Side-chain swaps in a minibinder against a Variovorax antitoxin

The target was a putative toxin-antitoxin system antitoxin component from an unclassified Variovorax.

Target sequence: MAIPARTFHRRQQKAETLSATETDRVLRIVRIASHAAQVFGSEEKARRWLSKDNRMLGATPLQMLSTDAGAHEVEAELNRIEFGDFA

Starting binder sequence: SPEEEAEFLRRFLTAAVRLMKRKRNDPSFTEEDLIREVQRAGEELAAEQGREFSFEDLVAFFRRLAALAGIDFILDILEELFGDQFDRLFPDQ

This is the structural model for those sequences.
Amino acid sequence: MAIPARTFHRRQQKAETLSATETDRVLRIVRIASHAAQVFGSEEKARRWLSKDNRMLGATPLQMLSTDAGAHEVEAELNRIEFGDFA
Amino acid sequence: SPEEEAEFLRRFLTAAVRLMKRKRNDPSFTEEDLIREVQRAGEELAAEQGREFSFEDLVAFFRRLAALAGIDFILDILEELFGDQFDRLFPDQ
């Protein structure tokens, strides 16, 4: 018998699977973080922008990402920065 | 079904983030290894559910996300937002 014991034990010790809410949060965070890196041209600039208080948002973008509504606000702000406000 | 698609996504994303963490922590684990192992995880999960083609779209989507932003940057943001729960959800190898 050459089947490793790890296969059997892994099913028993499988780490927690993300909840639906956690899944949505992870996907949104990844998308928005990647979008910020593209908009600002570097991960360093994106990290600074995400971590600083933002007058348009009323909080840091990172704090806003903790909720669905806040994440939509952050993404709207990134779109305004990326595409500008032209009438 | 919507429930099966949601369960697939949850399990696939959990596995993918763990593999991203392995990529960060293991110098011998390359980006090609990450892509291959994410694809294999998705295929295994799809087979358990009798699903086929939506898995390829999810794998391609995840590949683009990893290629667009550095893995370390993505993981740092996730760690900040999940706090103590990050290591519980995505334990070290």

Every structure and outcome described here came from computational prediction, and none was measured in an assay.

In the starting binder, L9Y together with L89R reduced predicted binding. Binder L9, in the first helix, had rested against target T23 and L27, while L89, in the C-terminal tail, had lain against target L18 and E22. With both leucines replaced, the complex could not be modelled reliably, and neither swap could be blamed alone. The starting sequence remained the best design so far.

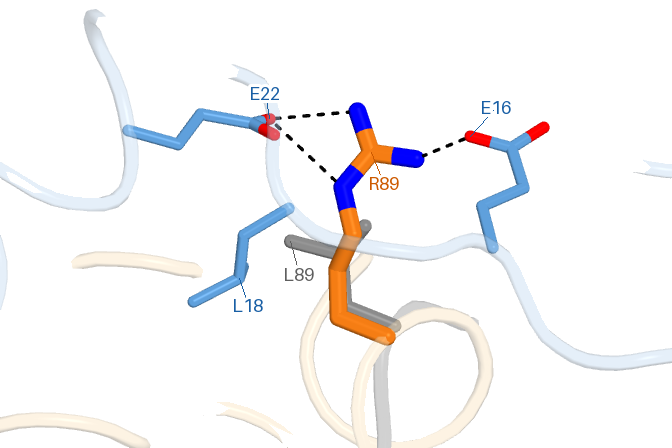
Binder L89R near target E16, L18 and E22, with the old side chain gray, the new one orange and target residues blue, as in all the close-ups. Here and below, any dashes link polar atoms that lie close in one sampled model; the description keeps to bonds found in a majority of the models.

When the binder carried R18L and F82W, its predicted affinity fell. Binder R18, in the first helix, had hydrogen-bonded to the backbone of target E16, which a leucine side chain cannot do. F82, in the fourth helix, had fitted against target E22, R25 and V26, where tryptophan may have been too bulky. No dependable structure emerged to test either idea.

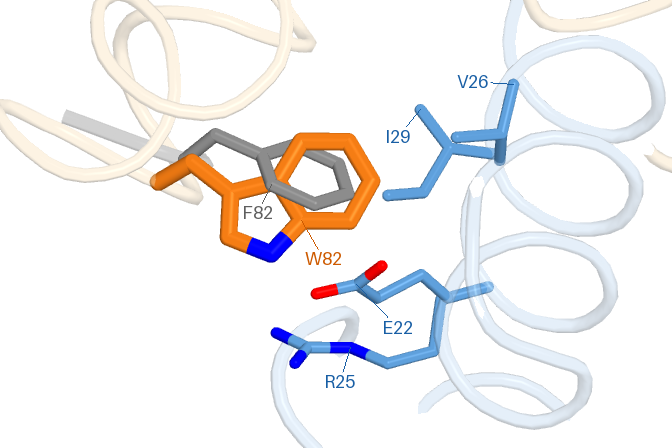
Binder F82W near target E22, R25, V26 and I29.

With R88F, the binder was predicted to perform about like the best design so far. Binder R88, in the tail, had formed a salt bridge with target E16, whereas phenylalanine found no lasting partner, and binder F82 lost touch with target E22. The salt bridge therefore seemed dispensable here, as exposed charge pairs often are. The swap was not kept.

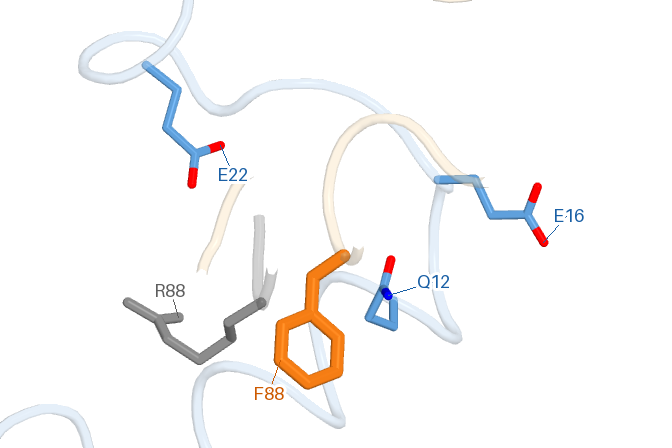
Binder R88F near target Q12, E16 and E22.

The combination of R11Y, I74V and F82S hurt predicted binding. Binder R11 had only grazed target T17, but I74, in the fourth helix, had leaned on target V30, and F82 had covered E22, R25 and V26. Shrinking both hydrophobic side chains plausibly left gaps, although the design gave no trustworthy binding arrangement to inspect.

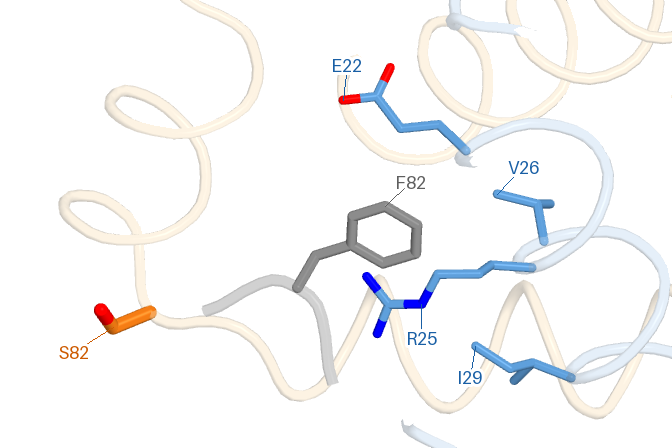
Binder F82S, laid onto the earlier design's pose, near target E22, R25, V26 and I29.

In this binder, F90I sharply reduced predicted binding. Binder F90, in the tail, had packed against target L18, and with isoleucine there the binder could no longer be placed with confidence. Since this swap came alone, hydrophobicity by itself was evidently insufficient at position 90. The reach and flat face of phenylalanine may have mattered.

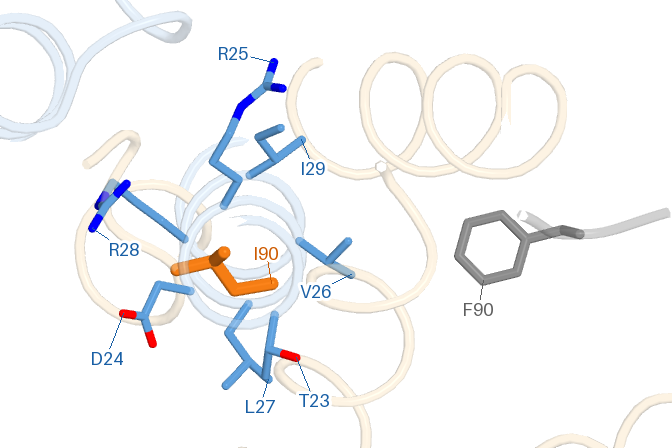
Binder F90I, laid onto the earlier design's pose, with target residues T23 through I29.

When the binder carried Q49T, its predicted affinity rose. Neither glutamine nor threonine at this position in the second helix made a steady contact with the target. Elsewhere, binder T14 lost its hydrogen bond to the backbone of target L18, and binder A69 lost contact with target S34. The contacts did not explain the gain. Q49T was carried forward in the best design so far.

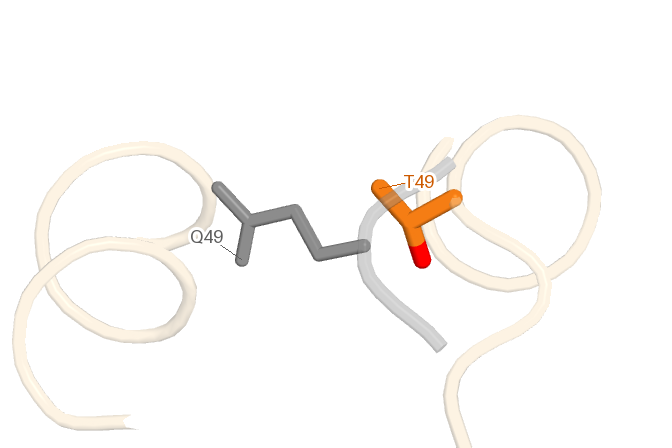
Binder Q49T, with no target residue close enough to be drawn.

With R10K, R11Q and F90Y, the binder was predicted to fall far short of the best design so far. In the first helix, K10 kept arginine's hydrogen bond to the backbone of target L18 and added one to that of A15, but lost contact with S19. Binder Q11 gained a hydrogen bond to the target's own R11. Binder Y90, however, only brushed target L18 and V26, where phenylalanine had sat firmly on L18. Poorer hydrophobic packing may have outweighed the new hydrogen bonds, though the swaps were not separated.

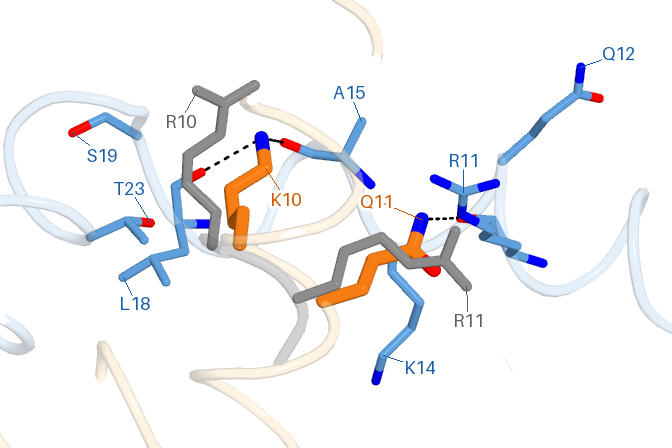
Binder R10K and R11Q, with the old binder laid onto the new pose, near target R11, Q12, K14, A15, L18, S19 and T23.

Together, F73M, L81Y and F90V hurt predicted binding badly. In the binder's fourth helix, F73 had lain among target A33, E43, A46, R47 and L50, and L81 had met I29, L62 and L65. No reliable complex remained after the swaps. Valine at position 90 resembled the isoleucine already tried and might have sufficed to cause the loss, so little could be inferred about the other two.

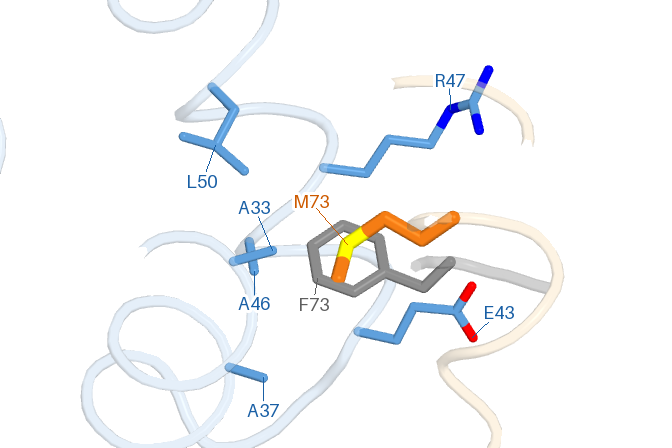
Binder F73M near target A33, A37, E43, A46, R47 and L50.

In this binder, F61W, L78E and F90R greatly reduced predicted binding. Binder F61, in the third helix, had touched target V30, and L78, in the fourth, had covered V26 and I29. The swaps enlarged the first and put charges at positions 78 and 90, both of which had faced hydrocarbon side chains. Burying a charge without a partner is costly and was a likely cause, but the modelled complex was too uncertain to confirm it.

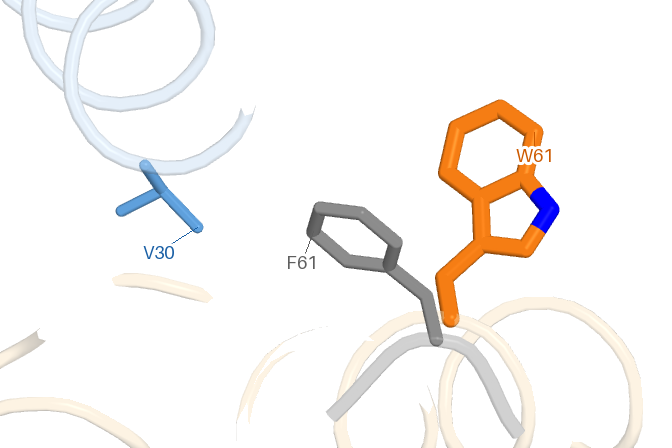
Binder F61W, laid onto the earlier design's pose, near target V30.

When the binder carried L9K, its predicted affinity rose. Lysine gave up leucine's contacts with target T23 and L27 and formed a salt bridge with target D24, while binder Q85 gained a hydrogen bond to target E22. A long, positively charged side chain apparently suited this spot beside an acidic residue. L9K joined Q49T in the best design so far.

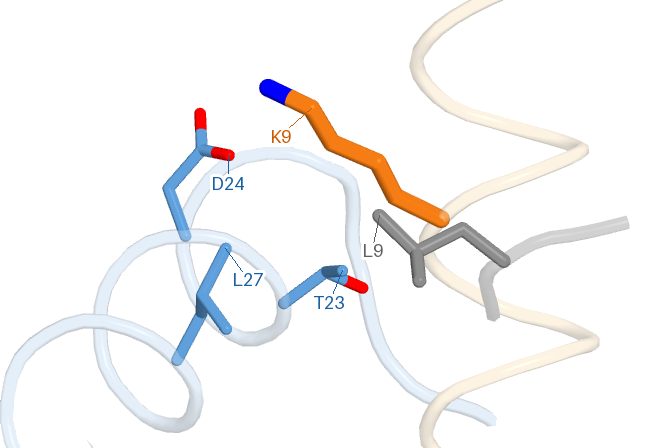
Binder L9K near target T23, D24 and L27.

With K9F, I74M and E79S, the binder was predicted to perform far below the best design so far. Binder F9 returned to target T23 and L27 at the cost of the D24 salt bridge. M74 retained isoleucine's contacts with target V30 and A33 and also reached S34, while position 79 had no steady contact before or after. Elsewhere, binder R10 and T14 gained contacts, but F61, L78 and Q85 lost their respective contacts with target R31, V30 and E22. Removing the lysine probably contributed, although its share was unknown.

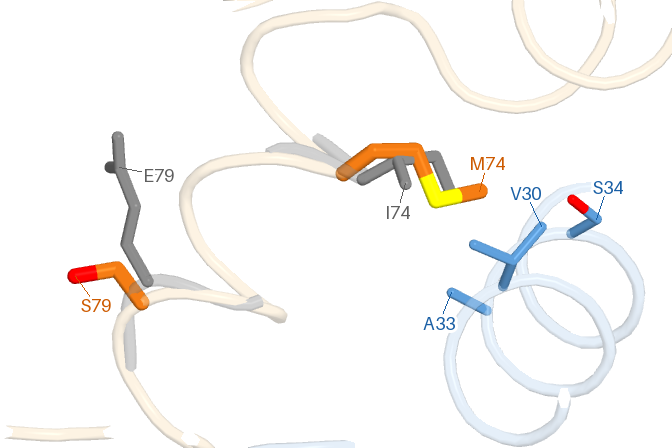
Binder I74M and E79S, with target V30, A33 and S34.

The combination of L68R, F73Y and L81A helped predicted binding. Position 68, in the third helix, made no steady contact with either side chain. Binder Y73 hydrogen-bonded to the backbone of target A33 and reached A37, while giving up L50. The small A81 lost target I29 and L65 but kept L62, and its backbone hydrogen-bonded to R25. Nearby, binder I77 gained contacts with target I29 and R47, and E80 a hydrogen bond to S51, suggesting that the fourth helix had settled differently. No one swap could take the credit, and all three were carried forward.

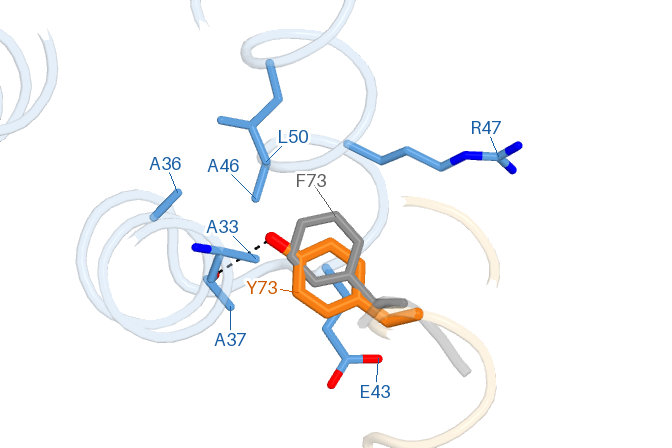
Binder F73Y near target A33, A36, A37, E43, A46, R47 and L50.

In this binder, S1G, I77L and Q85R boosted predicted binding. The first residue had no steady target contact in either form. Binder L77 kept target R47 and L50 and traded I29 and A33 for L62. R85, in the tail, formed salt bridges with target E16 and E22, where glutamine had by then held no lasting contact. Binder L13 and T14 also gained contacts with target L18, while D76 lost its salt bridge to R47. Matching a positive charge to two glutamates was a plausible, though unisolated, source of the gain. All three swaps entered the best design so far.

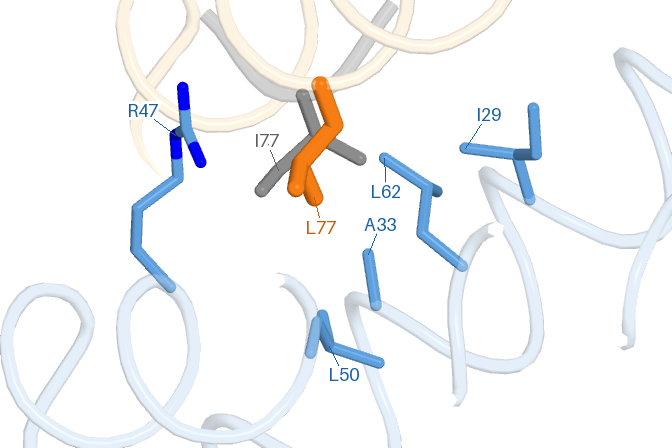
Binder I77L near target I29, A33, R47, L50 and L62.

When the binder carried L77Y, its predicted affinity fell steeply. Tyrosine still touched target L50 and L62 and exchanged R47 for A33. Its neighbours fared worse: binder E80 lost a salt bridge to target R47 and a hydrogen bond to S51, and A81 left L62. The return of the bridge between binder D76 and target R47 did not compensate. The ring seemed too large for a site that had accommodated isoleucine and leucine.

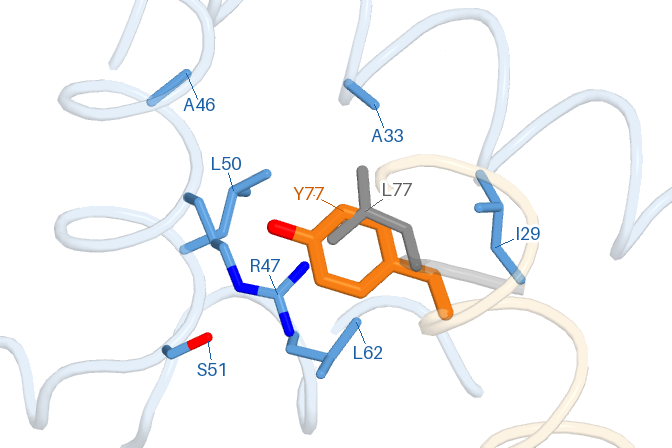
Binder L77Y near target I29, A33, A46, R47, L50, S51 and L62.

With L65V, the binder was predicted to perform much like the best design so far. Both side chains at this position in the third helix packed against target V30, and binder D76 regained its salt bridge to target R47. The site appeared to tolerate a smaller aliphatic residue, but leucine was retained.

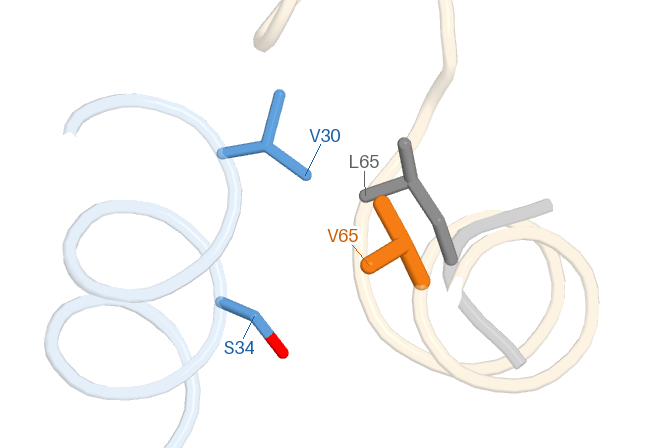
Binder L65V near target V30 and S34.

Together, L13S, L77Y and L89Q hurt predicted binding severely. Binder L13, in the first helix, had nestled among target L18, T23, V26 and L27, and L89 had rested on E16 and L18. Both became polar, and no credible complex was obtained. Because L77Y had been very damaging alone, the further cost of removing those two leucines could not be judged.

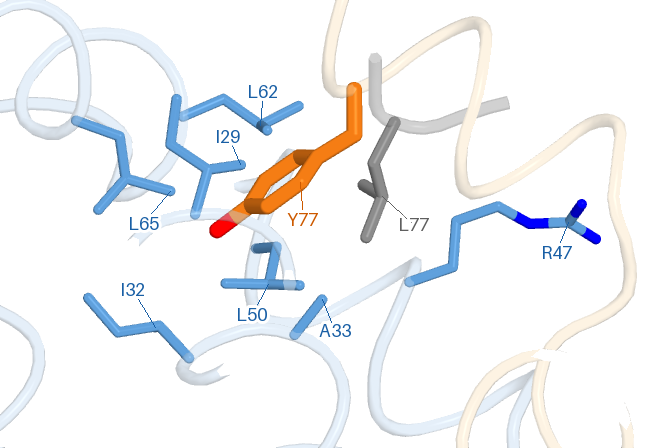
Binder L77Y near target I29, I32, A33, R47, L50, L62 and L65.

In this binder, F61E and Y73L boosted predicted binding. Binder F61 had packed against target V30 and R31, whereas glutamate formed a salt bridge with R31. L73 kept target A33, E43 and R47 but lost A37, A46 and tyrosine's hydrogen bond. Binder F62 now met target V30, and L65 reached R31 and S34, although L13 lost target L18 and T23, and G70 its hydrogen bond to E43. The new charge pair and repacking along the third helix may have outweighed those losses. Both swaps were kept, their separate effects unresolved.

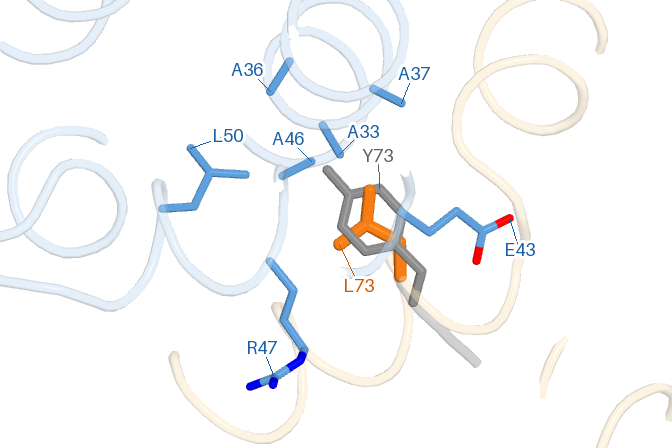
Binder Y73L near target A33, A36, A37, E43, A46, R47 and L50.

This design was the best overall, with a confidently modelled interface and a far better prediction of binding than the start. It carried S1G, L9K, Q49T, F61E, L68R, F73L, I77L, L81A and Q85R.

Final binder sequence: GPEEEAEFKRRFLTAAVRLMKRKRNDPSFTEEDLIREVQRAGEELAAETGREFSFEDLVAEFRRLAARAGIDLILDLLEEAFGDRFDRLFPDQ

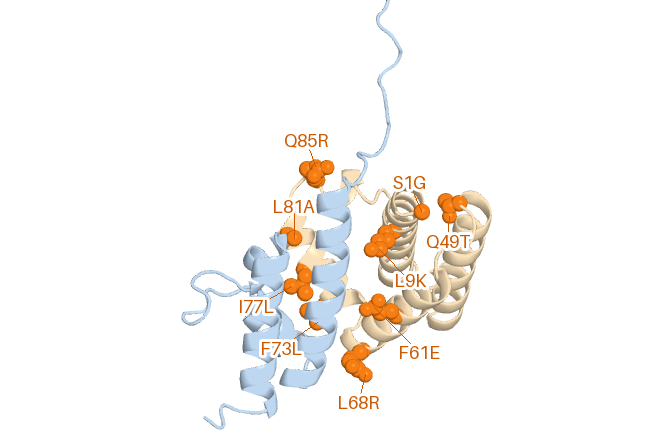
The whole final complex, with the target pale blue, the binder pale orange and side chains that differ from the start as orange spheres.

For this target, the predictions favored a hydrophobic centre with complementary charges around it. Binder L13, F62, L65, I74, L78 and F82 covered the target helix bearing V26, L27, I29 and V30, while L73 and L77 extended the packing to A33, R47, L50 and L62. The clearest preferences were for phenylalanine at binder position 90, against target L18, and for an aliphatic side chain at 77. Position 65 accepted valine, and improved designs carried tyrosine or leucine at 73 and alanine at 81.

At the edges, the predictions favored lysine at binder position 9, although in the final model it touched target T23 and no longer bridged to D24. Arginine at 85, facing target E16 and E22, and glutamate at 61, facing R31, both arrived in favorable combinations, while the salt bridge from 88 appeared optional. The predictions argued most directly against tyrosine at 77 and isoleucine at 90. More tentatively, since these swaps came only in groups, they argued against polar or charged side chains at 13, 78, 82 and 89.